Target: DRTGG domain-containing protein from Desulfarculus sp.

Target sequence: MTLHQIVGHLEAEVLAYPEGLDRVVTHAQGSDLMSDVLAFSHPNCLLITGLANHQVIRTAEVAGLLGVVVVRSKRPAEAVILLAQECEVPLLSTRLGMFDACGTLFTHGIRGMSDLARPSHK

Starting minibinder sequence: NRRRRRRRRELRELIEFLARMWRYILERIEEYREEMEEEGGSEEAEEEVREYARRLIGAFVEFAIATLRDFIEEALNQ

Modelled complex:
């Protein structure tokens, strides 16, 4: 499923880096704890979060995440949106809460992180 | 002045945040090591733990550097 299709399913607004919407997503995680995201993420996953700060974008960058979805219509500050664009991280916003956003993607075939081994790579 | 004091507080809070994240990461690595030992502790399992630790420590270092650089750049523009 592409990020473009995910925008449709979540009725999302694209806040940054629309150039990445053709990326294919197979796995996602919902979390507000960035240390946990870093520890258990894979390069090919989507993050769904209630946070809208710089640390989310930096976490996505260093973890190699395919994009970030911010829930409950939160709009990050302009500086965060610009950082996401600069870091080439697609940034989406949805009115849905975290459980509804995760559940919507799961019913469309996106899987959680539980069926992936912990990543080992350089 | 008040701006300098605020920046000192903000820097301290950022360092404390990074320190908590570092400890969390070390705990996750040790947890994984324990899991691999329970599964027999093979040479292959030990290599997987080392690769996980390298990746996670590397990601943390990159995150810390980028975050501190962002703070410094913001401070210099004020």
């Amino acid at each position: 499923m592409t990020l473009h299709q995910i925008v449709g399913h979540l009725e999302a607004e694209v806040l940054a880096y629309p150039e990445g919407l053709d990326r294919v997503v197979t796995h996602a995680q919902g979390s507000d704890l960035m240390s946990d995201v870093l520890a258990f993420s894979h390069p090919n996953c989507l993050l769904i979060t209630g946070l809208a700060n710089h640390q989310v974008i930096r976490t996505a960058e260093v973890a190699g995440l395919l994009g970030v979805v911010v829930v409950r219509s939160k709009r990050p500050a302009e500086a965060v949106i610009l950082l996401a664009q600069e870091c080439e991280v697609p940034l989406l916003s949805t009115r849905l809460g975290m459980f509804d956003a995760c559940g919507t993607l799961f019913t469309h075939g996106i899987r959680g992180m539980s069926d992936l081994a912990r990543p080992s790579h350089k | 002045n008040r701006r300098r004091r605020r920046r000192r507080r903000e820097l301290r809070e950022l360092i404390e945040f990074l320190a908590r994240m570092w400890r969390y990461i070390l705990e996750r690595i040790e947890e994984y090591r324990e899991e691999m030992e329970e599964e027999g502790g093979s040479e292959e399992a030990e290599e997987e733990v080392r690769e996980y630790a390298r990746r996670l420590i590397g990601a943390f270092v990159e995150f810390a550097i980028a975050t501190l650089r962002d703070f410094i750049e913001e401070a210099l523009n004020q």

All structures and binding effects here are inferred by computation, not observed in experiments.

## Design 1

Is the binder swap Phe63Val an upgrade over the starting design?

Prediction: No, it is a downgrade, with no reliable bound pose. Phe63, on the binder's second helix, lies against target Gln55, Arg58, Thr59 and Val62. Valine is probably too short to cover that surface. The starting sequence remains the working design.

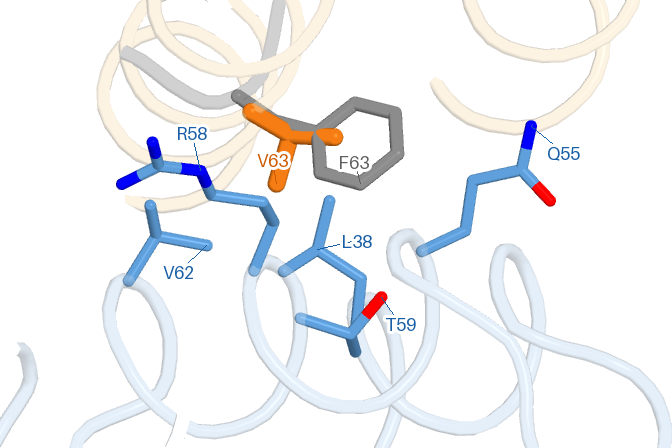
Phe63Val overlaid on the earlier pose near target Gln55, Arg58, Thr59 and Val62, with the old side chain gray, the new one orange and target residues blue. Only one of the repeated predictions is pictured each time, with dashes for its possible hydrogen bonds; the text counts only contacts that most of the models share.

## Design 2

Would Leu56Tyr cost the binder some of its grip?

Prediction: Yes, its grip loosens, and its placement becomes uncertain. Leu56, also on the second helix, nestles against target Leu38 and Ala39. A rigid ring with a polar tip may fit this small nonpolar patch poorly. Leucine stays.

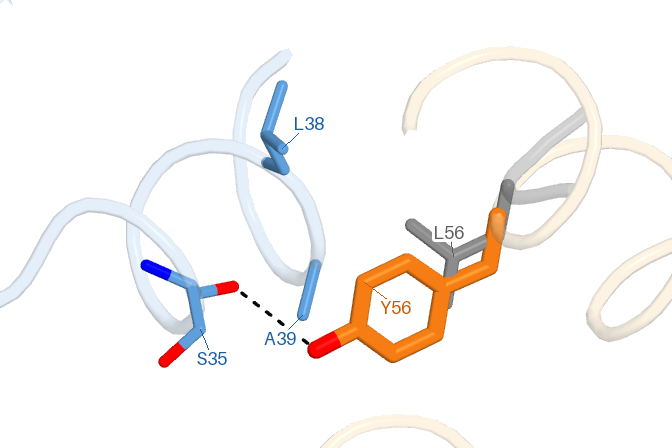
Leu56Tyr beside target Ser35, Leu38 and Ala39.

## Design 3

What happens to binding with Tyr24Phe, Tyr52Val, Phe60Leu and Asp70Tyr together?

Prediction: Binding decreases, and no dependable pose emerges. The swaps remove groups behind three polar links to the target: hydrogen bonds from Tyr24 to Asp36 and from Tyr52 to the Ala39 backbone, and Asp70's salt bridge with Arg58. Phe60 only grazes target Leu38. No single swap can be blamed, and none is kept.

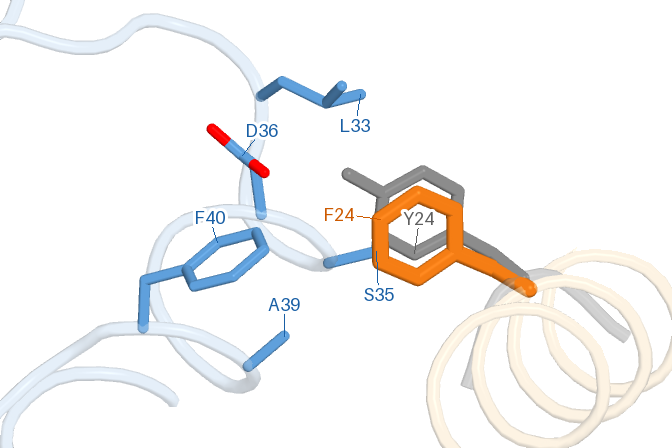
Tyr24Phe overlaid on the earlier pose near target Ser35 and Asp36.

## Design 4

Does Glu62Arg make the binder bind better?

Prediction: No, binding stays about the same. Glu62 rests on target Val62, which arginine only brushes, and binder Ala59 loses contact with target Leu38. Neither side chain forms a salt bridge, which may explain why reversing the charge matters little. The working design is unchanged.

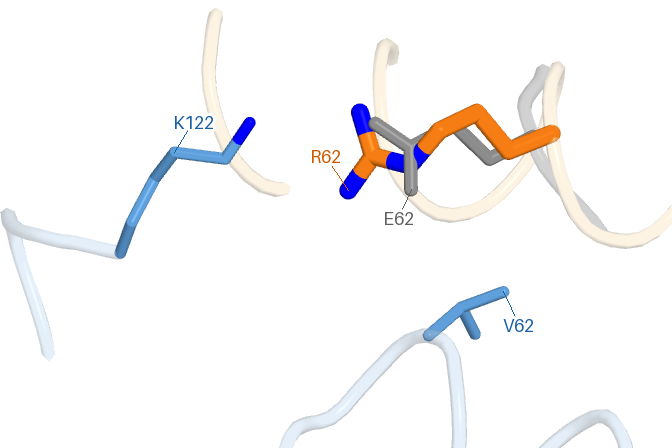
Glu62Arg near target Val62 and Lys122.

## Design 5

Following Phe17Tyr, Tyr24Arg, Met36Arg and Glu73Arg, how does the binder compare with the working design?

Prediction: It binds better. On the first helix, Arg24 replaces tyrosine's hydrogen bond to target Asp36 with a salt bridge and leans on target Phe40. Tyr17 touches the target more lightly than Phe17, while Arg36 and Arg73 bring like charges near target Arg118 and Arg58, respectively. The salt bridge plausibly helps, but no swap is isolated. All four enter the working design.

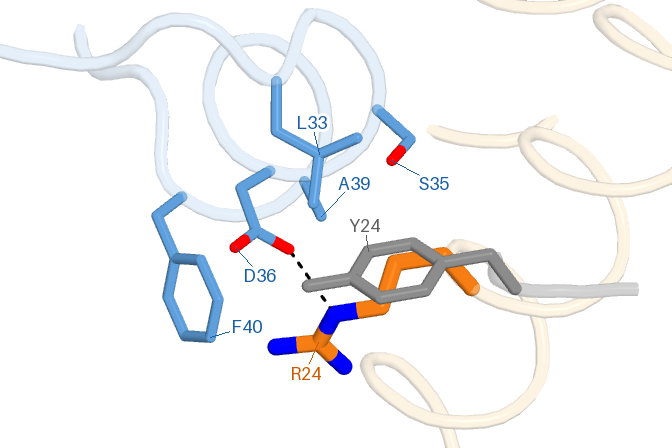
Tyr24Arg near target Ser35, Asp36 and Phe40.

## Design 6

Is Arg24Ile a good or bad idea for binding?

Prediction: A good idea, as affinity rises sharply. Position 24 gives up its salt bridge and settles against target Leu33 and Ser35. Binder Arg28, one helical turn along, now pairs with target Asp36 and hydrogen-bonds to target Arg118 through a backbone group, while binder Tyr32 regains contact with Arg118. Isoleucine seemingly supplies close packing while leaving Asp36 free for Arg28. Ile24 joins the working design.

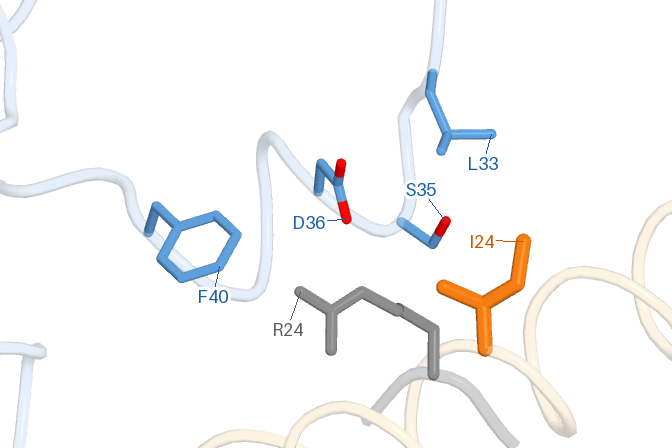
Arg24Ile among target Leu33, Ser35, Asp36 and Phe40.

## Design 7

Do Ile24Gln, Arg28Lys, Arg55Glu and Asp70Gln add up to an upgrade?

Prediction: No, they are a steep downgrade. Gln24 hydrogen-bonds to target Ser35 but leaves Leu33. Lys28 keeps the bridge to target Asp36 but not the bond to Arg118. Glu55 loses arginine's hold on target Pro119 and Lys122, and neutral Gln70 cannot form a salt bridge with target Arg58. Binder Tyr52's hydrogen bond also goes. The losses may be cumulative, and the set is dropped.

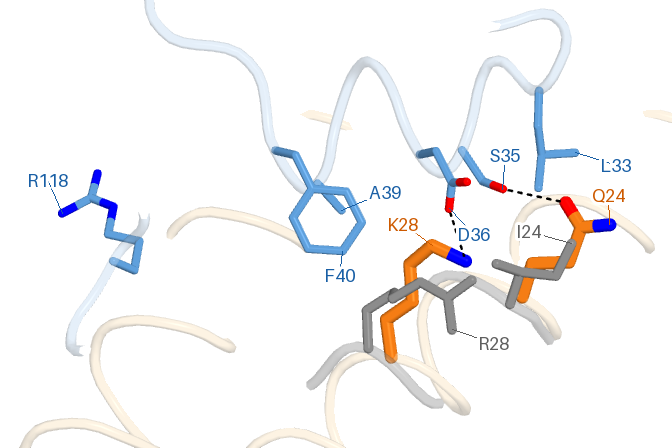
Arg28Lys and Ile24Gln near target Leu33, Ser35, Asp36 and Arg118.

## Design 8

Would Arg28Glu weaken the binder's hold?

Prediction: Yes, greatly, and the complex cannot be modelled with confidence. Arg28 pairs with target Asp36 and lies across Ala39 and Phe40. Glutamate probably turns that attraction into repulsion and offers a shorter chain for packing. Arg28 stays.

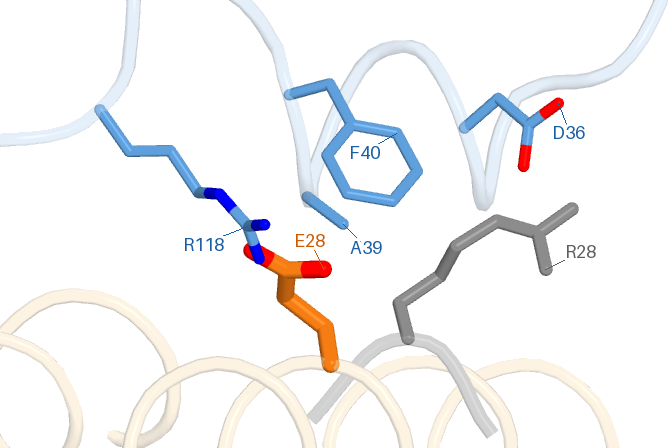
Arg28Glu near target Asp36, Ala39, Phe40 and Arg118.

## Design 9

What does Tyr32Trp do to binding?

Prediction: Binding decreases. Both rings lie against Arg118 in the target's C-terminal loop, a common pairing of aromatic and cationic groups. Binder Glu51 loses contact with target Ser120, so the larger ring may disturb the loop, but the contacts give no clear explanation. Tyrosine is retained.

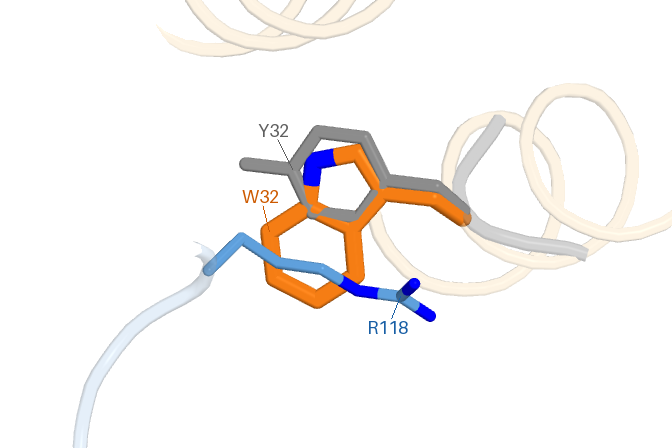
Tyr32Trp beside target Arg118.

## Design 10

Do Ala59Met and Ala66Leu together improve binding?

Prediction: Yes, binding goes up. Ala59 scarcely reaches target Leu38 and Val62, whereas methionine presses against both and adds Ala63. Leu66 meets target Arg58, as alanine does. Filling the nonpolar gap at 59 is the likelier cause, though neither swap is tried alone. Despite lost contacts with target Ser120 and Lys122, both enter the working design.

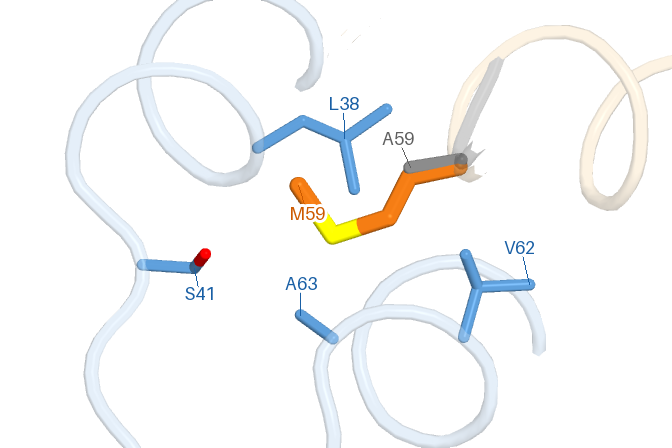
Ala59Met among target Leu38, Val62 and Ala63.

## Design 11

With Met21Ile, Tyr32Gln, Glu35Ile and Phe63Gln, how does the binder compare with the working design?

Prediction: It binds much worse, with no trustworthy pose. Met21 normally spans target Met34, Ser35 and Leu38. Tyr32 and Glu35 hold target Arg118 by packing and a salt bridge, and Phe63 covers target Gln55, Arg58 and Thr59. Losing two rings and a charge pair probably weakens several sites at once. All four swaps are discarded.

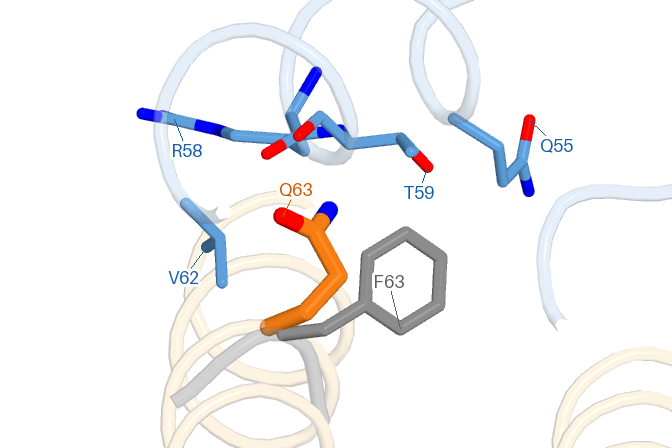
Phe63Gln overlaid on the earlier pose near target Gln55, Arg58 and Thr59.

## Design 12

Are Phe60Ile and Thr67Ala good or bad for binding?

Prediction: Bad, as binding drops. Phe60 skims target Leu38 and Thr67 sits against target Arg58, but neither smaller replacement keeps a steady contact. These peripheral contacts may matter, or Phe60 may support the binder's own fold. Neither swap is kept.

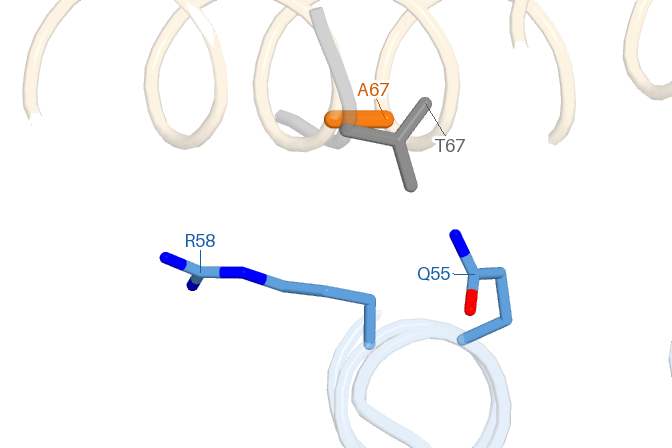
Thr67Ala near target Gln55 and Arg58.

## Design 13

Is the combination of Tyr17Trp, Ile25Lys, Leu56Gln and Phe63Tyr an upgrade?

Prediction: No, it is a major downgrade, and the binder's position is unresolved. Tyr17 and Phe63 both meet target Gln55, and both replacements add bulk. Leu56, and marginally Ile25, contact target Leu38, a nonpolar partner likely to suit glutamine and lysine poorly. Individual effects are unknown, and the working design stands.

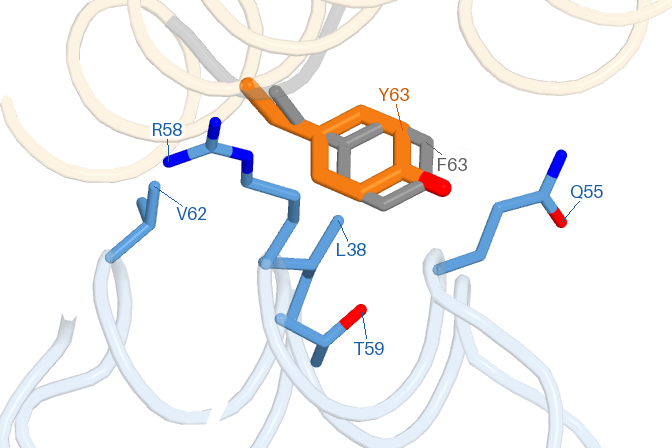
Phe63Tyr near target Gln55, Arg58 and Thr59.

## Design 14

Would a binder with Ile24Arg and Leu56Val lose grip?

Prediction: No, its grip stays about the same. Val56 keeps target Ala39 but no longer reaches Leu38. Arg24 now lies against target Leu33 and Ser35 as isoleucine does, instead of pairing with Asp36 as in Design 5. This suggests that the arrangement at 24 matters more than isoleucine itself. The working design keeps Ile24 and Leu56.

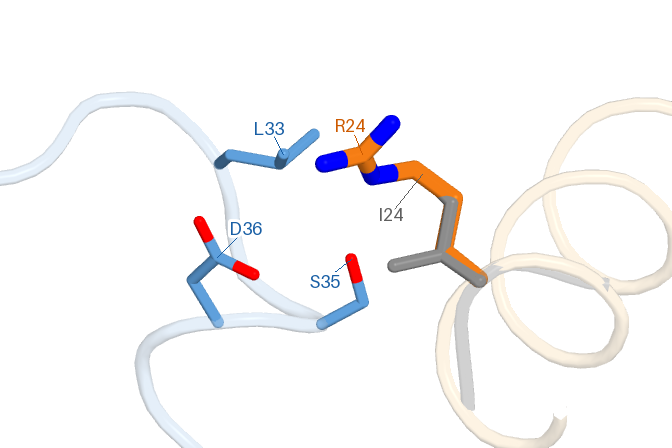
Ile24Arg near target Leu33, Ser35 and Asp36.

## Design 15

What happens to binding with Met21Ala, Arg55Ser, Leu56Trp and Phe63Thr?

Prediction: Binding falls steeply, and the binder shifts on the target. Ser55 and Trp56 hydrogen-bond to the backbone of target His121 and Pro119, respectively, but Trp56 leaves Leu38. Ala21 retains only target Ser35, and Thr63 trades phenylalanine's broad contact for target Leu38. Ile24's packing and Arg28's salt bridge disappear. The new hydrogen bonds apparently cannot make up for this, and the set is dropped.

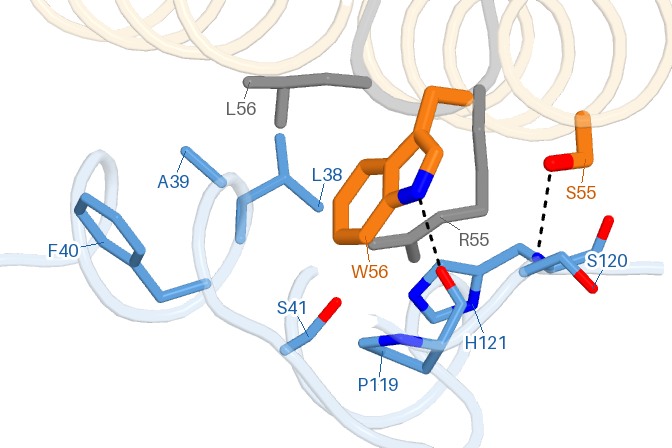
Leu56Trp and Arg55Ser near target Leu38, Ala39, Pro119 and His121.

## Design 16

Does Tyr52Asp strengthen binding?

Prediction: No, it binds far worse. Tyr52 hydrogen-bonds to the backbone of target Ala39 and rests against Arg118. The much shorter aspartate does neither, bonding to target Ser120 instead. Binder Arg28 also loses its bridge to target Asp36, and binder Ile24 leaves target Leu33, suggesting that tyrosine helps seat the wider interface. Tyr52 stays.

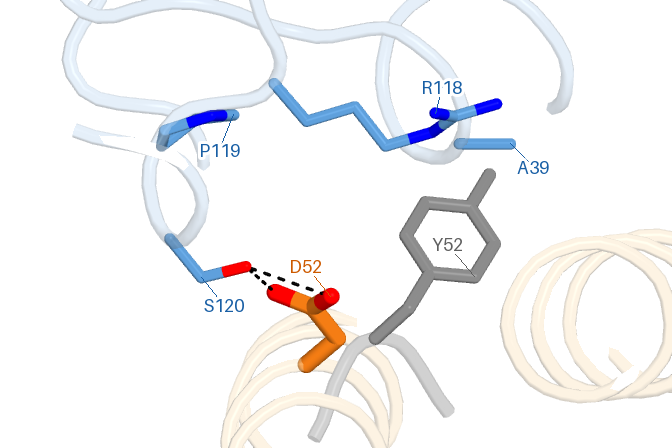
Tyr52Asp near target Ala39, Arg118 and Ser120.

## Design 17

Following Tyr32Phe, how does binding compare with that of the working design?

Prediction: It is comparable. Phenylalanine keeps the contact with target Arg118, and binder Asp70 gains one with target His54. The hydroxyl seems dispensable, and given the tryptophan result, ring size may matter more. The working design retains tyrosine.

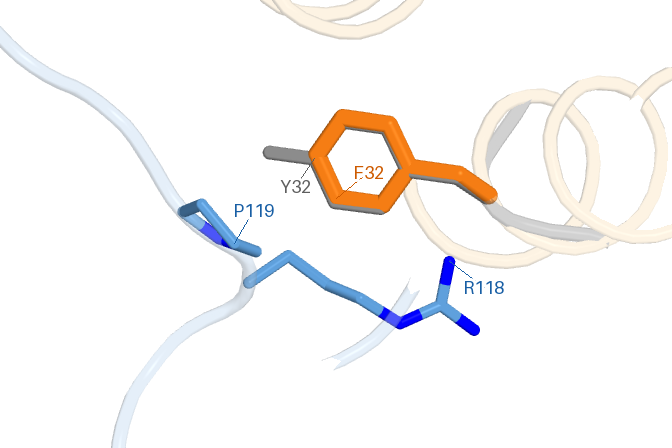
Tyr32Phe beside target Arg118 and Pro119.

## Design 18

Is pairing Tyr17Phe with Phe60Ala a good or bad idea?

Prediction: A bad idea, as binding drops sharply. The ring at 17 moves from target Gln55 to Met34 and Ser35, and Ala60 loses the light touch on target Leu38. Binder Met21 and Ile24 also lose packing. Phe60 may brace the helices, consistent with Designs 3 and 12, but it is never changed alone. Neither swap is adopted.

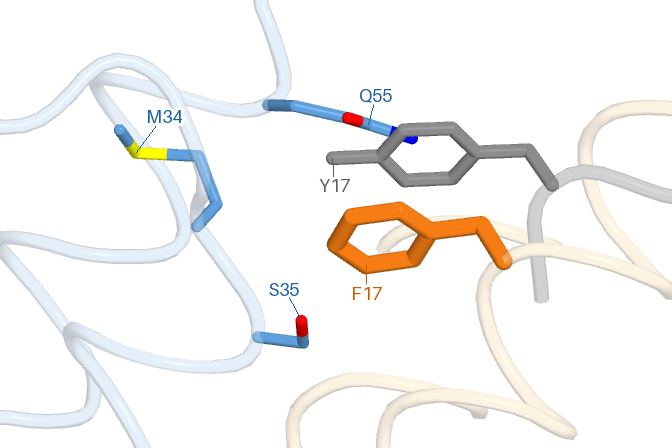
Tyr17Phe near target Met34, Ser35 and Gln55.

## Design 19

Are Arg28Val, Glu35Tyr, Glu62Leu and Leu66Gln collectively an upgrade?

Prediction: No, they are a large downgrade. Val28 keeps target Ala39 but loses Asp36 and Phe40, and Tyr35 gives up the salt bridge with target Arg118. Leu62 and Gln66 preserve the contacts with target Val62 and Arg58, so the two lost charge pairs are the likelier cause. The set is not carried forward.

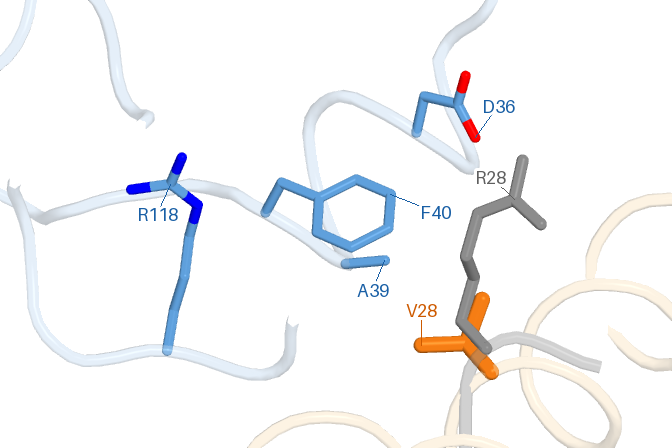
Arg28Val near target Asp36, Ala39, Phe40 and Arg118.

## What the predictions favor

The best overall is Design 10, with a confidently modelled interface and far better predicted binding than the start. It carries Phe17Tyr, Tyr24Ile, Met36Arg, Ala59Met, Ala66Leu and Glu73Arg.

Final sequence: NRRRRRRRRELRELIEYLARMWRIILERIEEYREEREEEGGSEEAEEEVREYARRLIGMFVEFAILTLRDFIREALNQ

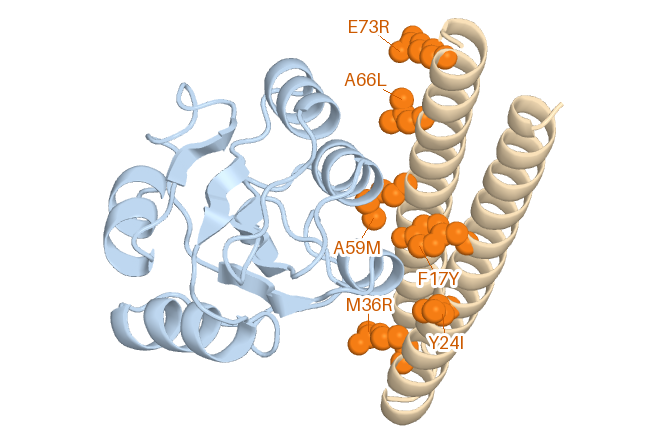
The final complex, with the target pale blue, the binder pale orange and side chains that differ from the start as orange spheres.

The predictions favor close nonpolar packing on this target's helices: binder Phe63 over target Gln55, Arg58 and Thr59, a modest aliphatic side chain at 56 by target Leu38 and Ala39, and probably long ones at 21 and 59 around Leu38. Position 24 does best lying against target Leu33 and Ser35, leaving Asp36 to a positive side chain at 28.

Target Arg118 is best met by tyrosine or phenylalanine at 32 and by Tyr52, which also bonds to the target's Ala39 backbone. Binder Glu35 and Asp70 supply negative partners for target Arg118 and Arg58, though neither is tested alone. Position 62 tolerates either charge.

The predictions argue against an acid at 28 or 52, tryptophan at 32, a large ring at 56 and a small side chain at 63. Less certainly, they warn against shrinking Phe60, even though it hardly meets the target.